# Side-chain chemistry of a minibinder against an acyl-CoA thioesterase

A strand lying beside helices poses a mixed chemical problem: its backbone offers hydrogen bonds of fixed geometry, while the surrounding side chains range from aliphatic and aromatic to charged. A site of this kind on the acyl-CoA thioesterase from Aerococcaceae was the target of a 65-residue minibinder. All structures and binding effects described here were computed, and none was measured experimentally.

Target sequence: MIFEYEHLIQFYETDAMRIVHHSNYLRWFEEARLVWLSDIGYSYKQMEDEGIMIPVLSAQAEYKQMLAFGSTAIIRLRISHFTPVRMTVEYKVYNKETGDLTTTGSTSHCFLDAETQRPLSLKRKHPDILAAFEKAQADSKED

Starting binder: QFVDDLKYEYIYNLTDSKDENAPPGVTVVILELFPLSEKEVERIAKRLAKKNGLKRAFIRTEKRN

Predicted structure:
């Protein structure tokens, strides 16, 4: 099953020509990740409470078609690469009204111990969370 | 999980045009936690242009607050 996040484009996200500024897409990716984590049973707050941070190491987007005020963005995400120490998330952004694929992106992440801020592996300390992420990755491939 | 922690922004405007002020064919934005060297930026620019079938990239870099 493919995870989708719907974002109604806000006027303040656009320039004088009503075109969405590219920086907002990266914030939409963040929103989508937060909703996705909650959907798989491990909200970001719960992850932090269990001592795990998931920082973004890099982000990128390729903008092929503009989105404008008056449209709705559909963000699809999937885990494209996952190990107990690293994760890559890929995104596709669609114009809901036309169905066009407008933008692709990715973010890369690691896992940190929230108290020490040192790298951690999910395998030893958090096998239940590891299993949930592996299941979420596998479920996204079914389509 | 916070894109605002990525302090270094690289905007690659990919195009066949020699005019850097012309609208690009494809724009790619890459955010990094640490700054990239000029050599790395040029290597990425060439890779992105080739991937998208375009001749060149005009690059803007910026440190974010």
């Amino acid at each position: 099953m493919i995870f989708e996040y719907e974002h109604l484009i806000q006027f303040y996200e656009t320039d004088a020509m009503r075109i969405v500024h590219h920086s907002n897409y990266l914030r939409w990716f963040e929103e989508a990740r937060l909703v996705w984590l909650s959907d798989i049973g491990y909200s970001y707050k719960q992850m932090e409470d269990e001592g795990i941070m998931i920082p973004v190491l890099s982000a990128q987007a390729e903008y092929k078609q503009m989105l404008a005020f008056g449209s709705t963005a559909i963000i699809r995400l999937r885990i494209s690469h996952f190990t107990p120490v690293r994760m890559t998330v890929e995104y596709k952004v669609y114009n809901k009204e036309t169905g066009d694929l407008t933008t692709t992106g990715s973010t890369s992440h690691c896992f940190l111990d929230a108290e020490t801020q040192r790298p951690l592996s999910l395998k030893r300390k958090h096998p239940d969370i590891l299993a949930a992420f592996e299941k979420a990755q596998a479920d996204s491939k079914e389509d | 999980q916070f894109v605002d922690d990525l302090k270094y922004e690289y905007i690659y405007n990919l195009t066949d045009s020699k005019d850097e002020n012309a609208p690009p064919g494809v724009t790619v934005v890459i955010l990094e936690l640490f700054p990239l060297s000029e050599k790395e930026v040029e290597r990425i620019a060439k890779r992105l242009a080739k991937k998208n079938g375009l001749k060149r990239a005009f690059i803007r870099t910026e440190k974010r607050n």

In the starting model, the binder's second strand paired through Thr27, Val29 and Leu31 with the backbone of target Tyr63, Ala61 and Ala59. Its N-terminal loop lay against target Leu26, Glu30, Tyr44 and the stretch from Val56 to Ala59. Each design was built on, and compared with, the best so far, termed the incumbent.

## 1. Positions 11, 29 and 51

With aspartate in place of Ile11, phenylalanine in place of Val29 and methionine in place of Lys51, the binder was predicted to hold the target far less firmly. No reliable pose emerged. Val29 had rested against target His22 and Tyr63, Ile11 had grazed His22, and Lys51 had formed a salt bridge with target Glu62. Crowding by the ring and loss of the charge pair were both plausible causes.

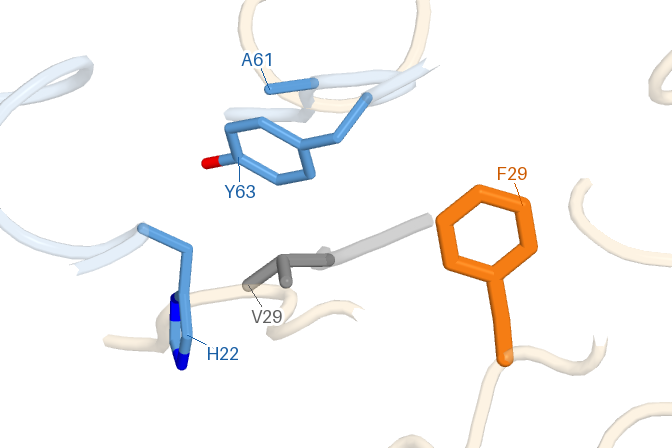
Phenylalanine (orange) in place of Val29 (gray), superimposed on the earlier pose, with target His22, Ala61 and Tyr63 (blue). Here and below, any dashes link polar atoms that lie close in one sampled model; the description keeps to bonds found in a majority of the models.

## 2. Positions 3, 11 and 43

Predicted binding, given isoleucine in place of Val3, threonine in place of Ile11 and lysine in place of Arg43, dropped steeply. The binder could not be placed with confidence. Val3 had engaged target Leu26 and Glu30, whereas Ile11 was peripheral and Arg43 had no lasting contact. These contacts did not single out a cause.

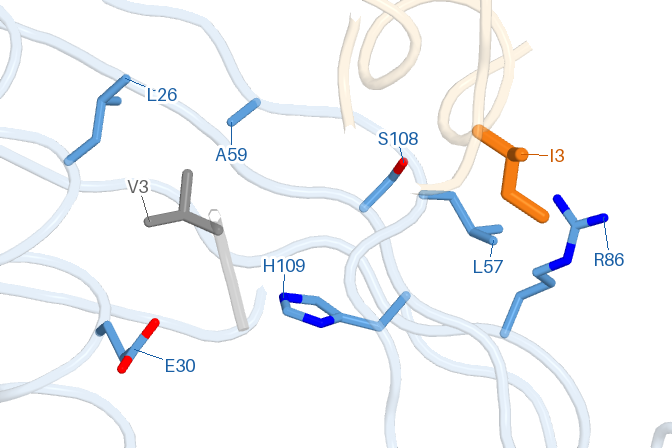
Isoleucine in place of Val3, overlaid on the earlier pose, near target Leu26, Glu30 and Ala59.

## 3. Position 28

Computed binding strength for the design with histidine in place of Val28 was higher than for the incumbent. Valine had merely leaned on target Glu62; histidine kept that contact and hydrogen-bonded to both Gln60 and Glu62. Its polar ring probably suited these neighbors better than a hydrocarbon could. Binder Val26 and Asn52 also gained contacts with Glu62, and this design became the incumbent.

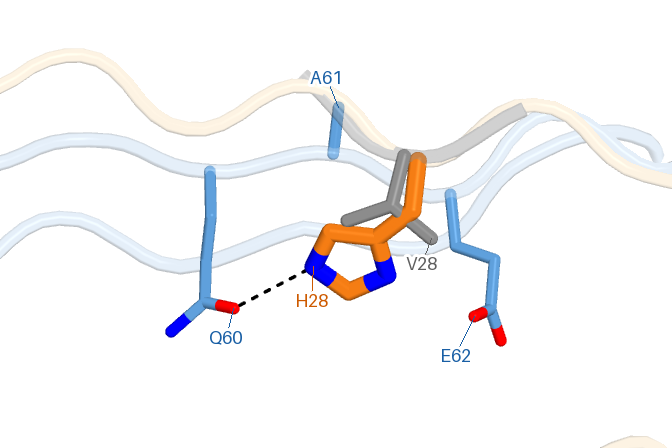
Histidine in place of Val28, with target Gln60, Ala61 and Glu62.

## 4. Position 2

With methionine in place of Phe2, the modelled binder held the target about as firmly. Packing against target Glu30 and Tyr44 gave way to a glancing contact with Val56, and binder Val3 lost its backbone hydrogen bond to Glu30. The contacts did not explain why this cost so little. Phe2 was retained.

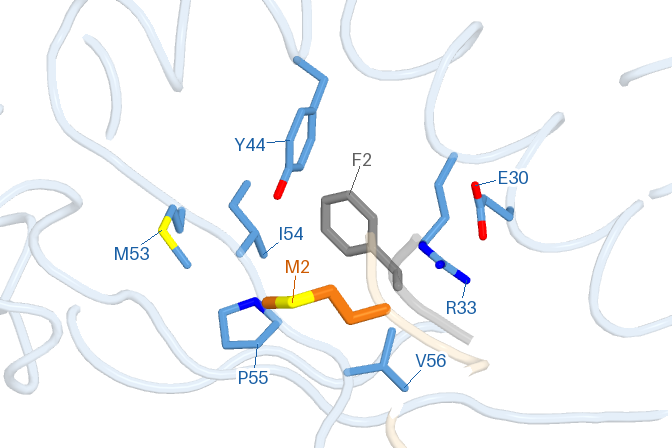
Methionine in place of Phe2, near target Glu30, Tyr44 and Val56.

## 5. Positions 9, 14 and 29

Predicted binding dropped sharply given arginine in place of Glu9, lysine in place of Leu14 and glutamine in place of Val29. No dependable complex was obtained. Glu9 had only brushed target His22, and Leu14 had made no stable contact. A polar amide may have fitted poorly where valine met target His22 and Tyr63, although its effect was not isolated.

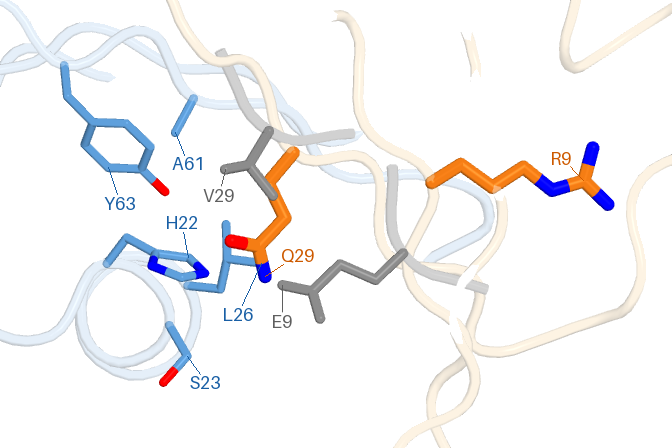
Glutamine in place of Val29 and arginine in place of Glu9, near target His22, Leu26 and Tyr63.

## 6. Position 30

Modelled binding strength with threonine in place of Ile30 was lower than for the incumbent. Isoleucine had skimmed target Ala59 and Gln60, and threonine packed more fully against Gln60, so the contacts offered little explanation. The larger hydrophobic side chain may have supported the binder's own fold.

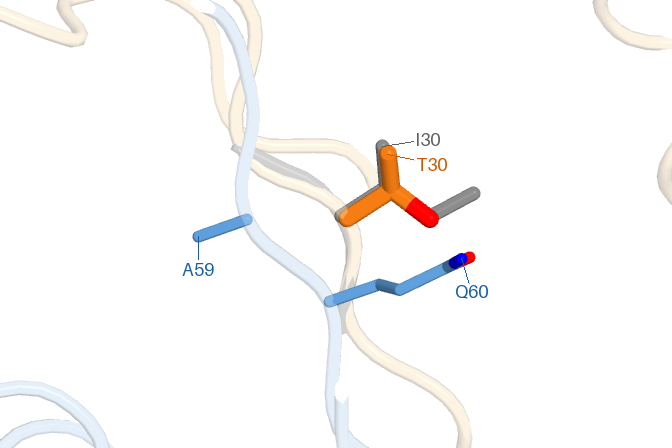
Threonine in place of Ile30, beside target Ala59 and Gln60.

## 7. Position 6

With asparagine in place of Leu6, the binder was expected to hold the target much less firmly. Leucine had covered target Val56, Leu57, Ser58 and Ala59, and without it the pose became uncertain. An amide is costly to remove from water and was probably a poor match for this largely nonpolar stretch.

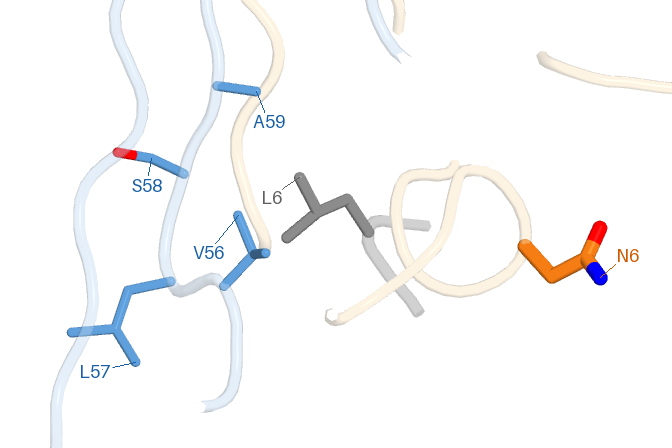
Asparagine in place of Leu6, set on the earlier pose, along target Val56 to Ala59.

## 8. Positions 2, 26 and 48

Given tyrosine in place of Phe2, isoleucine in place of Val26 and tyrosine in place of Leu48, computed binding fell greatly. Tyr2 lost the packing against target Tyr44, and binder Val3 lost its hydrogen bond to target Glu30. Ile26 preserved the contact with target Glu62, while Tyr48 settled against Gln60 and Glu62. Similar loop losses had been tolerated with Met2, so the added hydroxyl or the extra bulk near Glu62 may have mattered more.

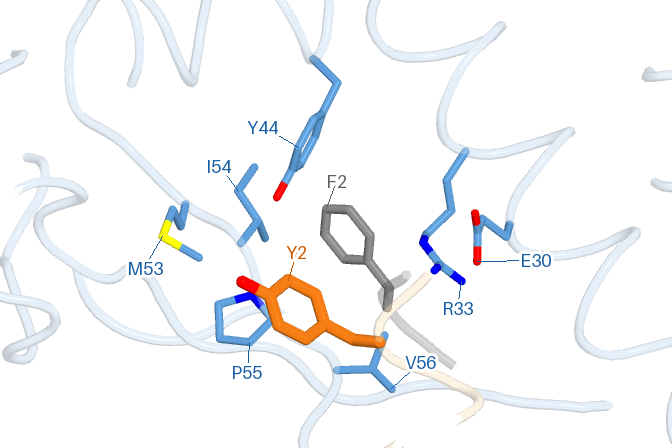
Tyrosine in place of Phe2, near target Glu30, Tyr44 and Val56.

## 9. Position 30

Predicted binding strength with valine in place of Ile30 was far lower than for the incumbent. The pose was unresolved, which isoleucine's marginal target contacts could not account for. Valine and threonine are both β-branched but smaller than isoleucine, suggesting that side-chain volume mattered here, perhaps within the binder itself.

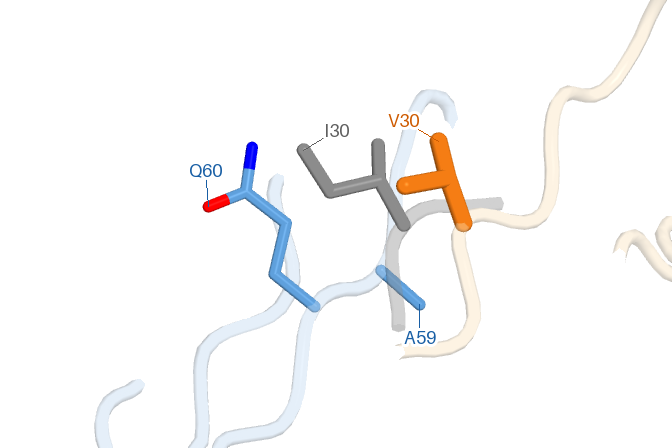
Valine in place of Ile30, beside target Ala59 and Gln60.

## 10. Position 25

With proline in place of Gly25, the binder was predicted to hold the target more firmly. Glycine had made no persistent contact; proline lightly touched target Tyr63 and Lys64, and binder Leu33 gained packing against target Leu57. Proline restricts the backbone and may have steadied the loop entering the pairing strand. This design became the incumbent.

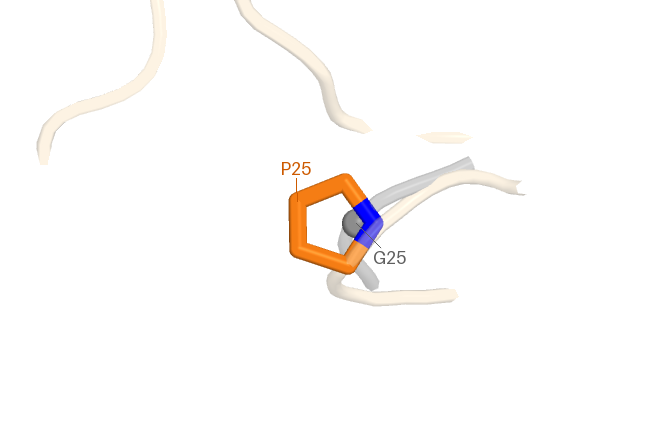
Proline in place of Gly25, with no target residue near enough to be shown.

## 11. Positions 1, 25 and 27

Computed binding, given tryptophan in place of Gln1, glutamine in place of Pro25 and leucine in place of Thr27, stayed roughly level. Gln1 had lain against target Tyr44. Tryptophan also reached target Arg33, Leu34, Leu37, Ile54 and His109, with backbone hydrogen bonds to Arg33 and Ile54. Leu27 added contact with target His22, while Gln25 only grazed Lys64. Losing proline may have offset these gains, and the incumbent stood.

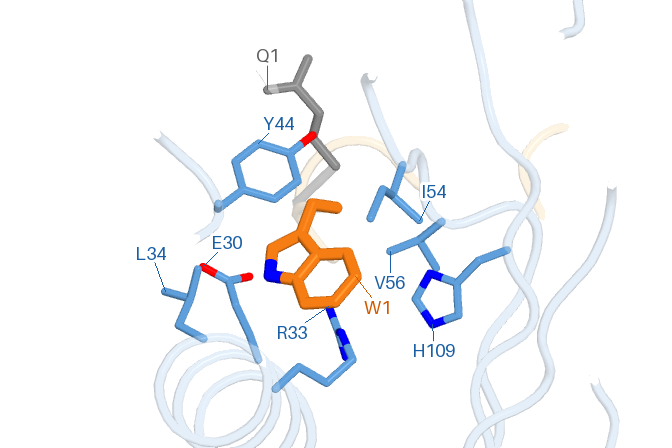
Tryptophan in place of Gln1, among target Arg33, Leu34, Tyr44, Ile54 and His109.

## 12. Positions 30, 31 and 52

With methionine in place of both Ile30 and Leu31, and aspartate in place of Asn52, modelled binding strength was far below the incumbent's. No trustworthy pose remained. Leu31 had nestled against target Leu26 and Ala59, and Asn52 had hydrogen-bonded to target Glu62, which aspartate could repel. Replacing the sensitive Ile30 was another possible cause.

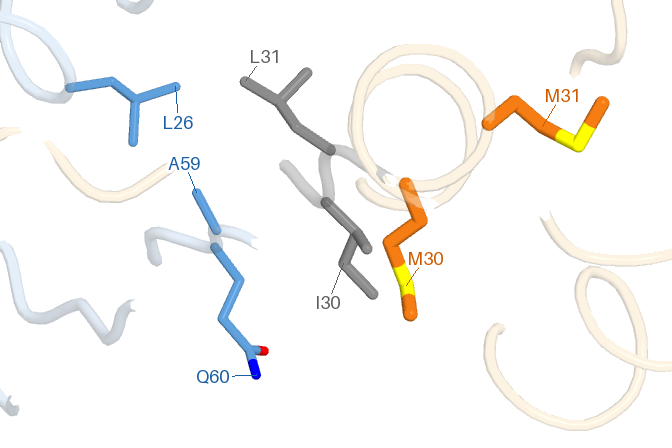
Methionine in place of Leu31 and Ile30, overlaid on the earlier pose, with target Leu26, Ala59 and Gln60.

## 13. Position 27

With methionine in place of Thr27, the modelled binder held the target far less firmly. Methionine kept threonine's backbone pairing and packing with target Tyr63 and also reached His22. Binder Phe2 and Ile30 gained packing, but His28 lost its hydrogen bond to target Glu62 and Leu31 its packing against target Ala59. A small shift of the strand may have outweighed the gains.

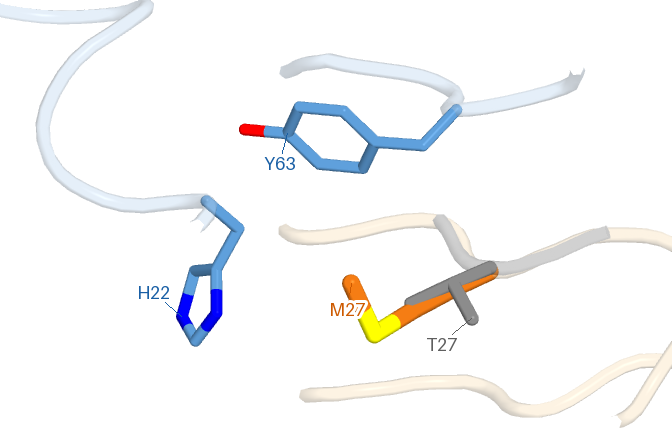
Methionine in place of Thr27, with target His22 and Tyr63.

## 14. Positions 3, 27 and 32

Predicted binding rose given asparagine in place of Val3, methionine in place of Thr27 and lysine in place of Glu32. Asn3 exchanged valine's packing against target Leu26 for a hydrogen bond to its backbone. Met27 again met target His22 and Tyr63, now without the losses at binder His28 and Leu31. Lys32 skimmed target Ser58, where glutamate had also brushed Leu57. Since Met27 alone had been unfavorable, one or both of its companions presumably made the difference. All three were carried forward.

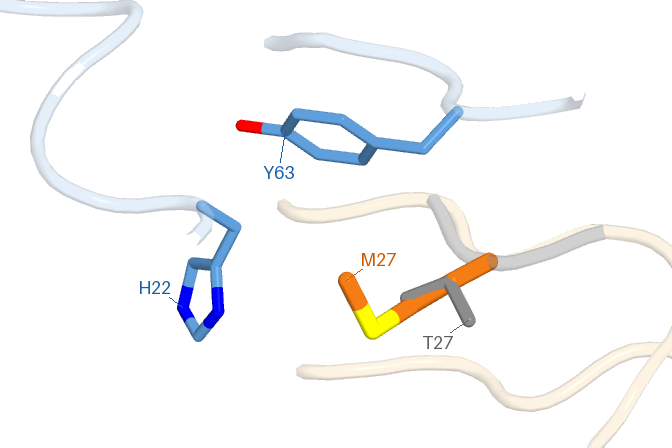
Methionine in place of Thr27, beside target His22 and Tyr63.

## 15. Positions 6, 28 and 31

Computed binding strength with valine in place of Leu6, phenylalanine in place of His28 and methionine in place of Leu31 was lower than for the incumbent. Val6 no longer reached target Leu57 or Ala59, Phe28 lay against target Gln60 to Glu62 without histidine's hydrogen bonds, and Met31 lost packing against Ala59. New contacts, including a backbone hydrogen bond between binder Leu33 and target Leu57, apparently did not compensate.

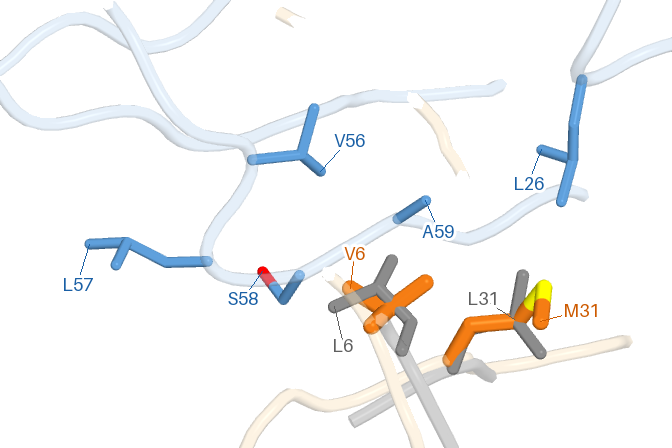
Valine in place of Leu6 and methionine in place of Leu31, with target Leu26 and Val56 to Ala59.

## 16. Position 29

With proline in place of Val29, the binder was predicted to hold the target much less firmly. It adopted no well-defined pose. Valine had paired with the backbone of target Ala61 while contacting His22 and Tyr63. Proline lacks an amide hydrogen and probably disrupted that pairing.

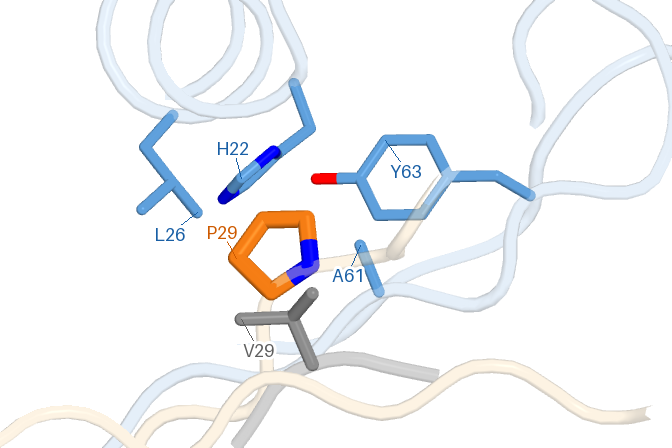
Proline in place of Val29, superimposed on the earlier pose, with target His22, Leu26, Ala61 and Tyr63.

## What the predictions favored

Design 14 was the best overall, with predicted binding far stronger than at the start. It carried Asn3, Pro25, Met27, His28 and Lys32.

Final binder: QFNDDLKYEYIYNLTDSKDENAPPPVMHVILKLFPLSEKEVERIAKRLAKKNGLKRAFIRTEKRN

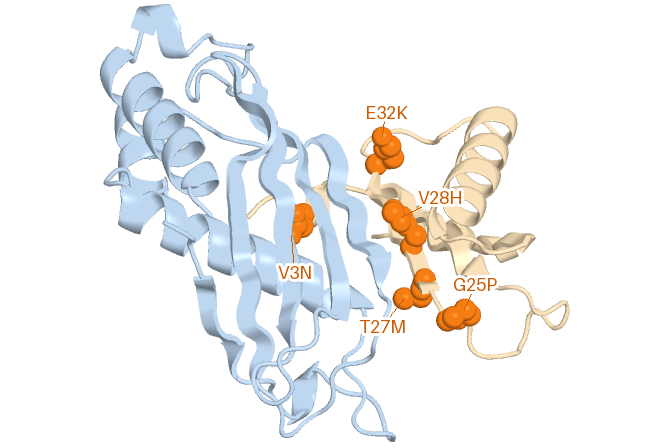
The final complex, with the target pale blue, the binder pale orange and the substituted side chains as orange spheres.

The predictions favored a binder strand whose positions 27, 29 and 31 paired with target Tyr63, Ala61 and Ala59. Aliphatic side chains supported this pairing: valine at 29 against target His22 and Tyr63, leucine at 31 against Leu26 and Ala59, and leucine at 6 across Val56 to Ala59. Target Gln60 and Glu62 were best served by polar partners, notably histidine at 28, with binder Lys51 and Asn52 also engaging Glu62. Proline was preferred at loop position 25, and isoleucine at 30 despite its scant target contact.

The models argued against proline at 29, a polar amide at 6 and smaller residues at 30. Phenylalanine or glutamine at 29 and aspartate at 52 were also suspect, though tested only in combination. Methionine at 27 was favored only alongside Asn3 and Lys32, and a broader contact surface did not by itself ensure stronger predicted binding.